The target is a Tox-URI2 domain-containing protein, or possibly one domain of it.

Target sequence: MLRQRSKIRVSLDDKPAEGYSLRDSETGEVQKYGETTRGERRFGTQKRYSKKYMKENKVDYQKEATGTKKEMHEWQHQKIREYKKVNGRRPPKNKNDY

Starting nanobody, numbered sequentially along the chain: QVQLQESGGGLVQAGGSLRLSCAASRSISIFDEINWYRQPPGMQRELVATIERDGDTDYADSVKGRFTISRDRARNTVYLQMNSLKPEDTGVYYCNAELIDYDRGILDIYWGQGTQVTVSS

All structures here are predicted, and every verdict on binding is computed from their interfaces rather than measured.

The first candidate puts tryptophan in place of Glu52 and serine in place of Asp54, both salt-bridge partners of target Arg48. It also puts arginine in place of Gly105 and Ile109, whose backbones hydrogen-bond to target Leu12 and Ile8 respectively. Predicted affinity increases, and this becomes the template. Trp52 packs against target Arg38, Arg42 and Lys47, while Ser54 has no steady partner. Both arginines keep the backbone bonds, and Arg105 also rests on target Leu12 and pairs with target Asp13. Elsewhere, binder Glu33 gains a salt bridge to target Lys15, and binder Asn35 and Thr50 hydrogen-bond to target Arg42. The added packing and polar contacts plausibly outweigh the lost bridges.

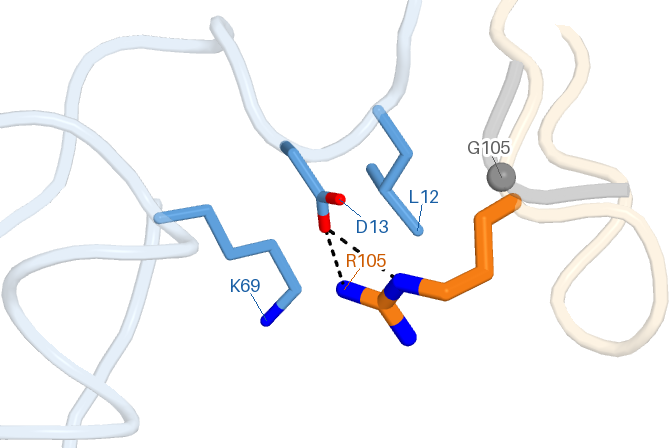
Arginine in place of Gly105 near target Leu12, Asp13 and Lys69, with the old residue gray, the new one orange and the target's residues blue. Each close-up shows one of several predicted models, with close polar atoms joined by dashes; a bond that most other predictions lack is treated as absent in the text.

The next candidate has glutamate in place of Trp52 and Arg109 and lysine in place of Arg105, altering the contacts just described. It also has phenylalanine in place of Ile106, which lies against target Arg9. The combination is expected to hurt, and the template stays. No reliable complex emerges, so the cause is uncertain, though losing the broad tryptophan ring may contribute.

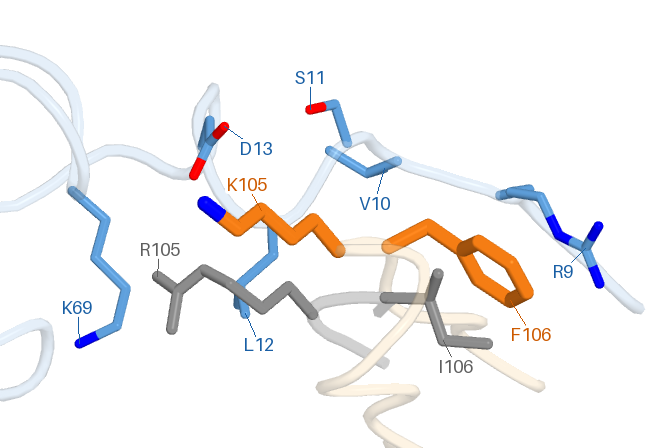
Lysine in place of Arg105 and phenylalanine in place of Ile106, beside target Arg9 through Asp13.

Binder Glu33 pairs with target Lys15 and Arg42, Asp58 packs against target Phe43 and Lys47, and Tyr59 grazes that same Phe43. With phenylalanine in place of Glu33, glutamate in place of Asp58 and leucine in place of Tyr59, predicted affinity decreases sharply. The binding geometry is unresolved, but removing an acid from between basic target residues is a plausible cost.

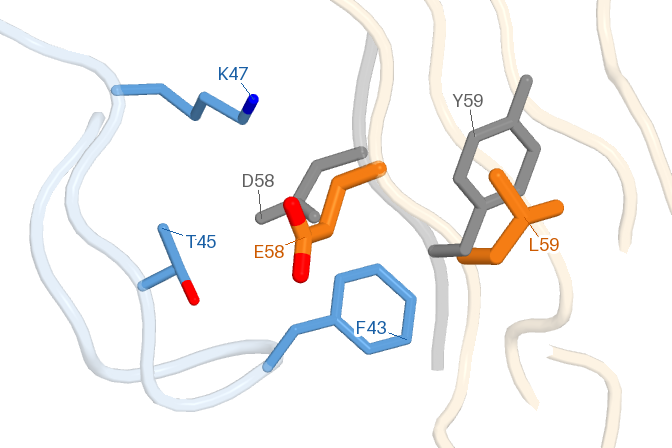
Glutamate in place of Asp58 and leucine in place of Tyr59, near target Phe43, Thr45 and Lys47.

In CDR3, a candidate takes alanine in place of Arg105, glycine in place of Leu107 and methionine in place of Tyr110. Arg105 holds target Leu12 and Asp13, Leu107 bonds to the backbone of target Val10 and covers Val10, Leu12 and Lys15, and Tyr110 leans on target Lys7. It comes out far behind in the prediction, with no dependable placement. The replacements probably strip packing from the target's strand, and glycine may loosen the loop.

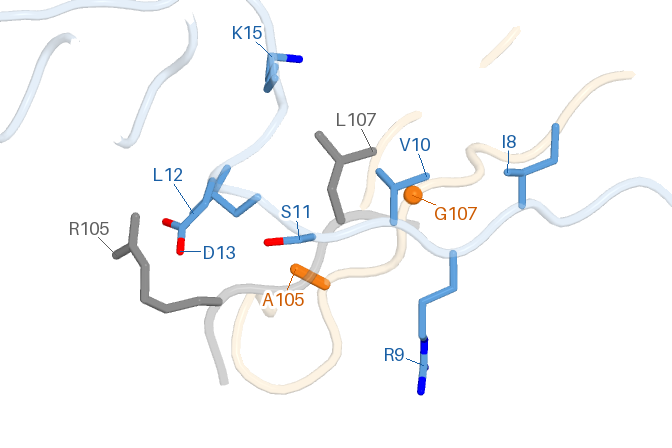
Alanine in place of Arg105 and glycine in place of Leu107, overlaid on the template's pose beside target Val10, Leu12, Asp13 and Lys15.

Another candidate combines methionine in place of Thr50, asparagine in place of Asp58, isoleucine in place of Tyr59 and alanine in place of Asp108. Thr50 hydrogen-bonds to target Arg42, Asp58 and Tyr59 sit by target Phe43, and Asp108 forms salt bridges with target Lys7 and Arg9. This is expected to reduce affinity greatly. No trustworthy pose results, though neutralizing acids that face a basic surface is a likely liability.

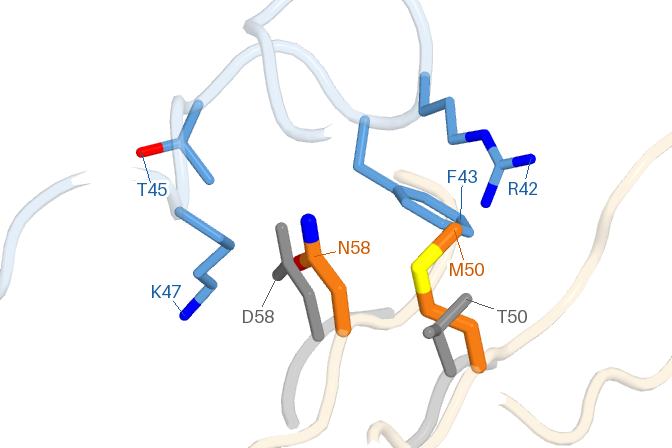
Asparagine in place of Asp58 and methionine in place of Thr50, near target Arg42, Phe43, Thr45 and Lys47.

Within CDR2 come aspartate in place of Ser54, tryptophan in place of Asp56 and glycine in place of Tyr59. Of the old residues only Tyr59 has any contact to speak of, brushing target Phe43. The candidate comes out ahead in the prediction and becomes the template. Asp54 pairs with target Arg38, Trp56 packs against target Lys47 and Ser50, and Gly59 remains marginal. Giving idle positions a complementary charge and a ring to lie along a lysine probably explains the gain.

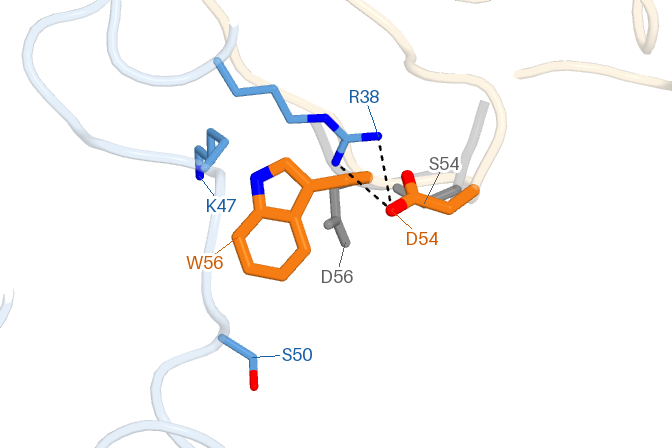
Tryptophan in place of Asp56 and aspartate in place of Ser54, with target Arg38, Lys47 and Ser50.

Binder Trp52 now rests on target Arg38 and Lys47, Gly59 skims target Phe43, and Asp108 pairs with target Lys7 and Arg9. Leucine in place of Trp52, alanine in place of Gly59 and glutamate in place of Asp108 are together expected to hurt badly. Glu108 keeps the salt bridges and Ala59 stays peripheral, but Leu52 reaches only target Arg38. Binder Asp54 also loses its bridge, and Trp56 leaves target Ser50, suggesting that the large ring at 52 helps seat its neighbors.

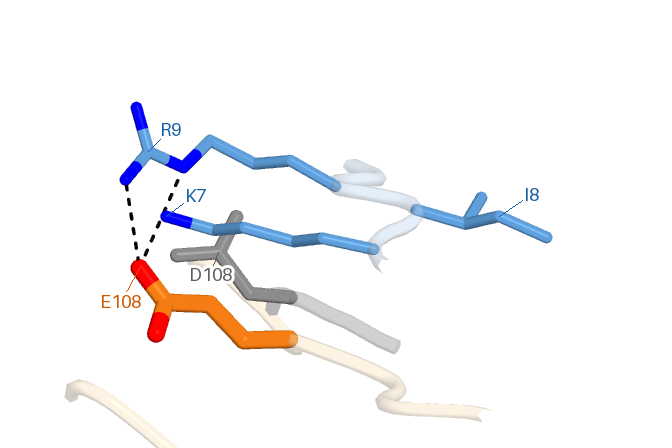
Glutamate in place of Asp108, with target Lys7, Ile8 and Arg9.

The following candidate puts tyrosine in place of Glu33 and Thr57, and glycine in place of Tyr110. Glu33 bridges target Lys15 and Arg42, Thr57 just reaches target Lys47, and Tyr110 packs on target Lys7. Predicted affinity decreases steeply, and the complex cannot be modelled with confidence. Positions 33 and 110 both lose side chains that engage the target, and either could be responsible.

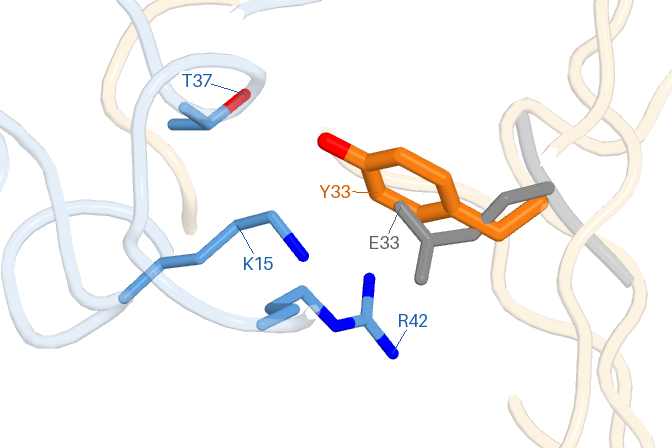
Tyrosine in place of Glu33, overlaid on the template's pose near target Lys15, Thr37 and Arg42.

Next are valine in place of Thr50, tyrosine in place of Gly59 and serine in place of Leu107. Thr50 packs on target Phe43, Gly59 hardly meets it, and Leu107 covers target Val10 and Lys15. The prediction puts this candidate far behind. Contacts at 50 and 59 look unchanged, while Ser107 keeps its backbone bond but stops packing on Val10. Binder Glu33 loses its bridge to target Lys15, and binder Arg109 now lies near that like charge. Both poorer packing and poorer charge matching may contribute.

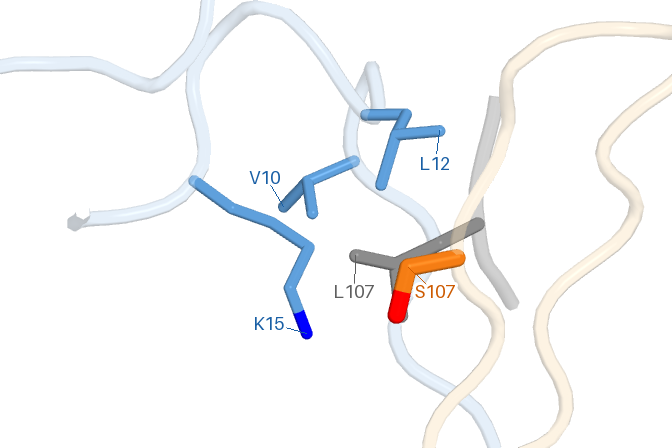
Serine in place of Leu107, with target Val10, Leu12 and Lys15.

A further candidate has asparagine in place of Asp32, which has no steady contact, glutamate in place of Trp52, which lies on target Arg38 and Lys47, and isoleucine in place of Arg109, backbone-bonded to target Ile8. A large decrease in affinity is predicted. Asn32 stays idle and Ile109 keeps the bond. Glu52 pairs with Arg38 but gives up Lys47, and binder Trp56 again leaves target Ser50. A salt bridge seems a poor substitute for the ring here.

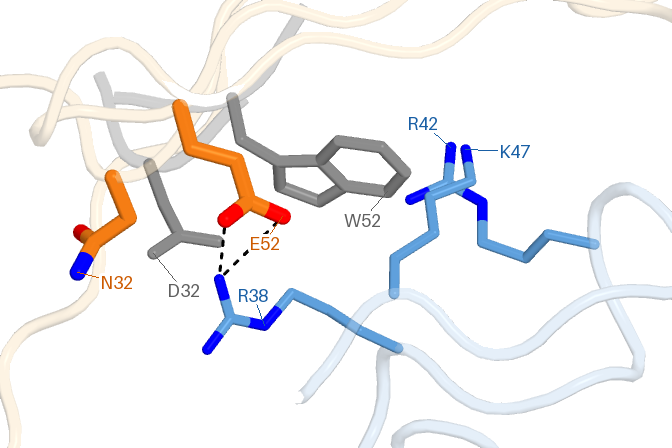
Glutamate in place of Trp52 and asparagine in place of Asp32, with target Arg38, Arg42 and Lys47.

Leucine in place of Gly59 is then joined by arginine in place of Glu98, glycine in place of Ile100 and phenylalanine in place of Leu107. Gly59 grazes target Phe43, Glu98 pairs with target Lys15, Ile100 packs on target Leu12, and Leu107 covers target Val10 and Lys15. The set is expected to reduce affinity severely. With no credible pose, repulsion between Arg98 and Lys15 and lost packing at 100 are only suspects.

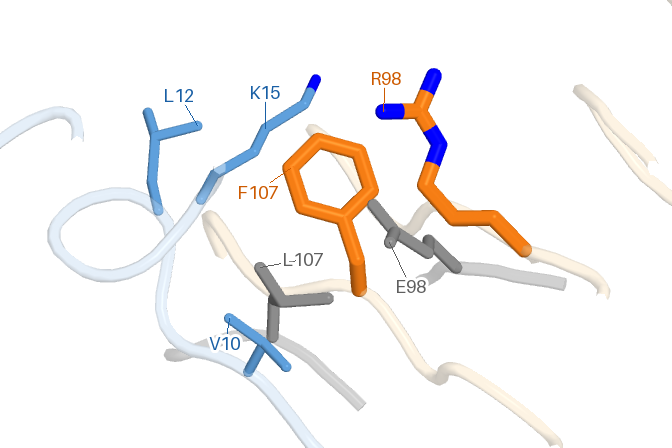
Phenylalanine in place of Leu107 and arginine in place of Glu98, near target Val10, Leu12 and Lys15.

Valine in place of Thr50 and tyrosine in place of Gly59, both by target Phe43, return with glutamate in place of Ile100, which rests on target Leu12. This candidate falls far behind in the prediction. Glu100 still touches Leu12 and pairs with target Lys69, but approaches the like charge of target Glu35. Val50 makes only glancing contact. Binder Asp54 and Trp56 gain target Ser50 and Lys51 respectively, while binder Glu33 loses target Lys15, Asn35 loses target Arg42 and Trp52 loses target Arg38. The interface appears to shift, and the replacements at 50 and 59 may share the blame.

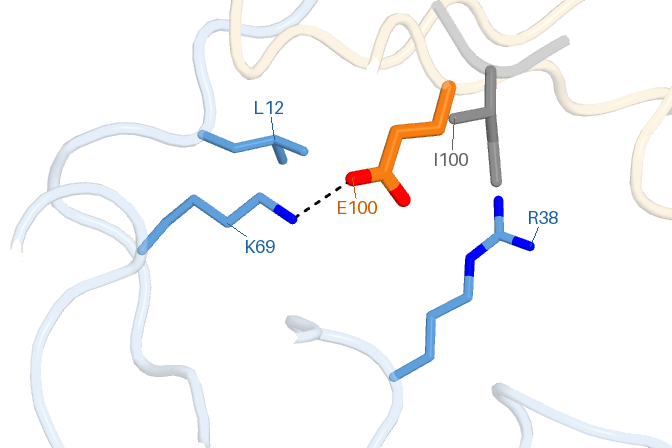
Glutamate in place of Ile100, with the template overlaid on the new pose near target Leu12, Arg38 and Lys69.

Back in CDR3, a candidate takes leucine in place of Ile100, isoleucine in place of Leu107 and phenylalanine in place of Arg109. Ile100 touches target Leu12, Leu107 covers target Val10 and Lys15, and Arg109 offers only its backbone bond to target Ile8. These are expected to enhance affinity, and the candidate becomes the template. Leu100 stays on Leu12, Ile107 adds Leu12 to its contacts, and Phe109 packs against Ile8 and Val10, with the backbone bonds intact. Fuller coverage of this hydrophobic strand is a possible reason.

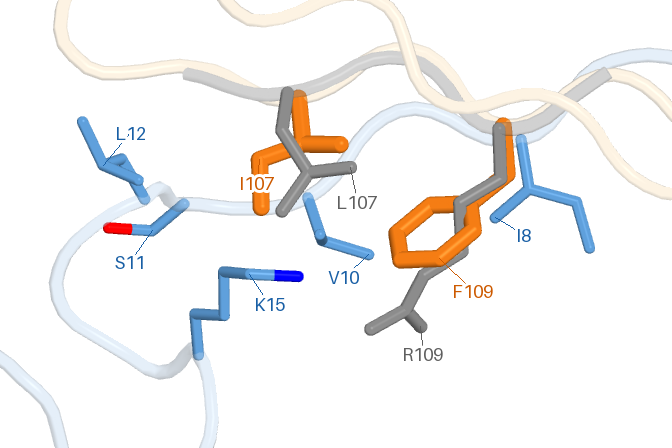
Isoleucine in place of Leu107 and phenylalanine in place of Arg109, with target Ile8, Val10, Leu12 and Lys15.

Binder residues 107 to 110 now run along target Lys7 to Val10, with Asp108 supplying salt bridges. A candidate puts leucine in place of Ile107 and Phe109, proline in place of Asp108 and aspartate in place of Tyr110. Predicted affinity decreases dramatically, and no convincing complex forms. Proline removes the acid and may distort the paired strands, while aspartate lacks the ring that rests on target Lys7.

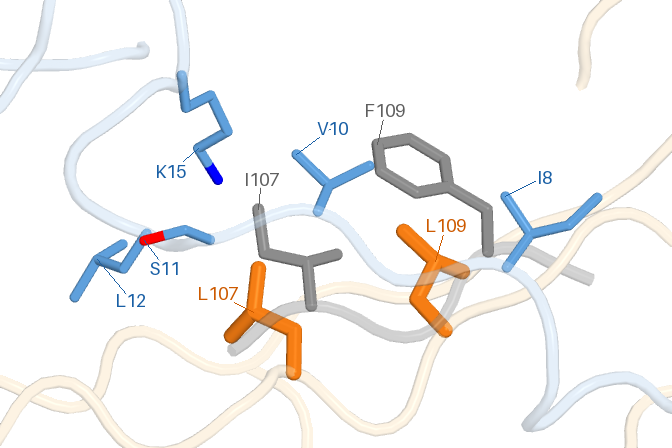
Leucine in place of both Ile107 and Phe109, near target Ile8, Val10, Leu12 and Lys15.

Leucine in place of Ile107 is also tried with arginine in place of Phe109 and leucine in place of Phe31. Ile107 and Phe109 cover the target's hydrophobic strand, whereas Phe31 has no steady contact. Predicted affinity is essentially unchanged, and the template stays. Leu107 matches the contacts of isoleucine, Arg109 keeps only the backbone bond, and Leu31 stays idle. The phenylalanine's packing thus seems dispensable. The earlier gain may owe something to Leu100, although no candidate isolates it.

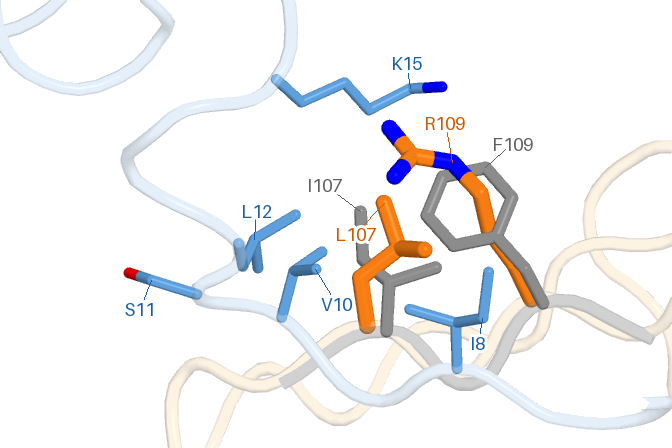
Leucine in place of Ile107 and arginine in place of Phe109, with target Ile8, Val10, Leu12 and Lys15.

Binder Leu100 and Tyr102 both pack on target Leu12, and Arg104 sits near the like charge of target Arg9. Valine in place of Leu100 and Arg104, with tryptophan in place of Tyr102, is expected to hurt a great deal. Trp102 keeps its contact and Val104 has no steady partner, but Val100 scarcely reaches Leu12, so valine may be too short. Binder Thr50 also loses target Phe43, and Asp58 its hydrogen bond to target Thr45, changes that the local contacts do not explain.

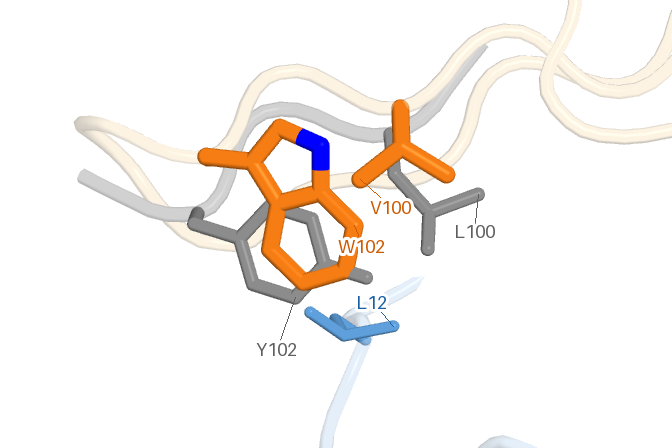
Tryptophan in place of Tyr102 and valine in place of Leu100, around target Leu12.

Another combination has threonine in place of Asp58, glutamine in place of Tyr102 and arginine in place of Ile106. Asp58 contacts target Phe43, Thr45 and Lys47, Tyr102 rests on target Leu12, and Ile106 lies against target Arg9. It comes out far behind in the prediction, without a reliable pose. Placing arginine beside arginine while removing an acid and a ring plausibly worsens both charge matching and packing.

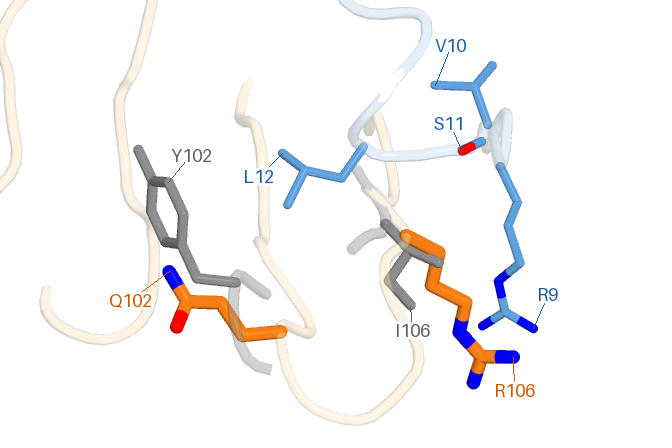
Arginine in place of Ile106 and glutamine in place of Tyr102, near target Arg9, Val10, Ser11 and Leu12.

The best design overall is the current template, which carries Trp52, Trp56, Gly59, Leu100, Arg105, Ile107 and Phe109, with Asp54 restored. Its interface is modelled with confidence, and its predicted affinity is far higher than that of the starting nanobody.

Final sequence: QVQLQESGGGLVQAGGSLRLSCAASRSISIFDEINWYRQPPGMQRELVATIWRDGWTDGADSVKGRFTISRDRARNTVYLQMNSLKPEDTGVYYCNAELLDYDRRIIDFYWGQGTQVTVSS

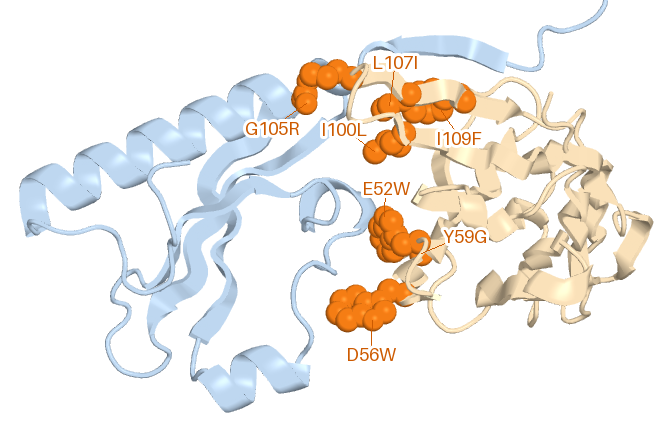
The whole final complex, with the target pale blue, the binder pale orange and side chains that differ from the start as orange spheres.

The predictions favor a binder that engages two regions of this target. In one, CDR3 and the adjoining framework pair as a strand, with backbone bonds from binder positions 105, 107, 109 and 111 to target Leu12, Val10, Ile8 and Ser6. Leucine or isoleucine suits 100 and 107, where they cover target Leu12 and Val10, and the favored designs retain Tyr102, Ile106 and Tyr110. Position 109 accepts phenylalanine or arginine. In the other region, tryptophans at binder positions 52 and 56 lie against the long basic side chains around target Arg38, Arg42 and Lys47, while binder Thr50 and Asp58 combine hydrogen bonds with packing on target Phe43.

The favored charges are mostly acidic: binder Glu33 for target Lys15 and Arg42, Asp54 for target Arg38, Glu98 for target Lys15, and Asp108 for target Lys7 and Arg9. Binder Arg105, facing target Asp13, is the exception. Because replacements always come in groups, each preference is an inference. Taken together, the predictions argue against removing the acids at 33, 58, 98 and 108, shrinking Trp52, putting small or polar residues at 100 or 107, and introducing proline or glycine into the paired strand.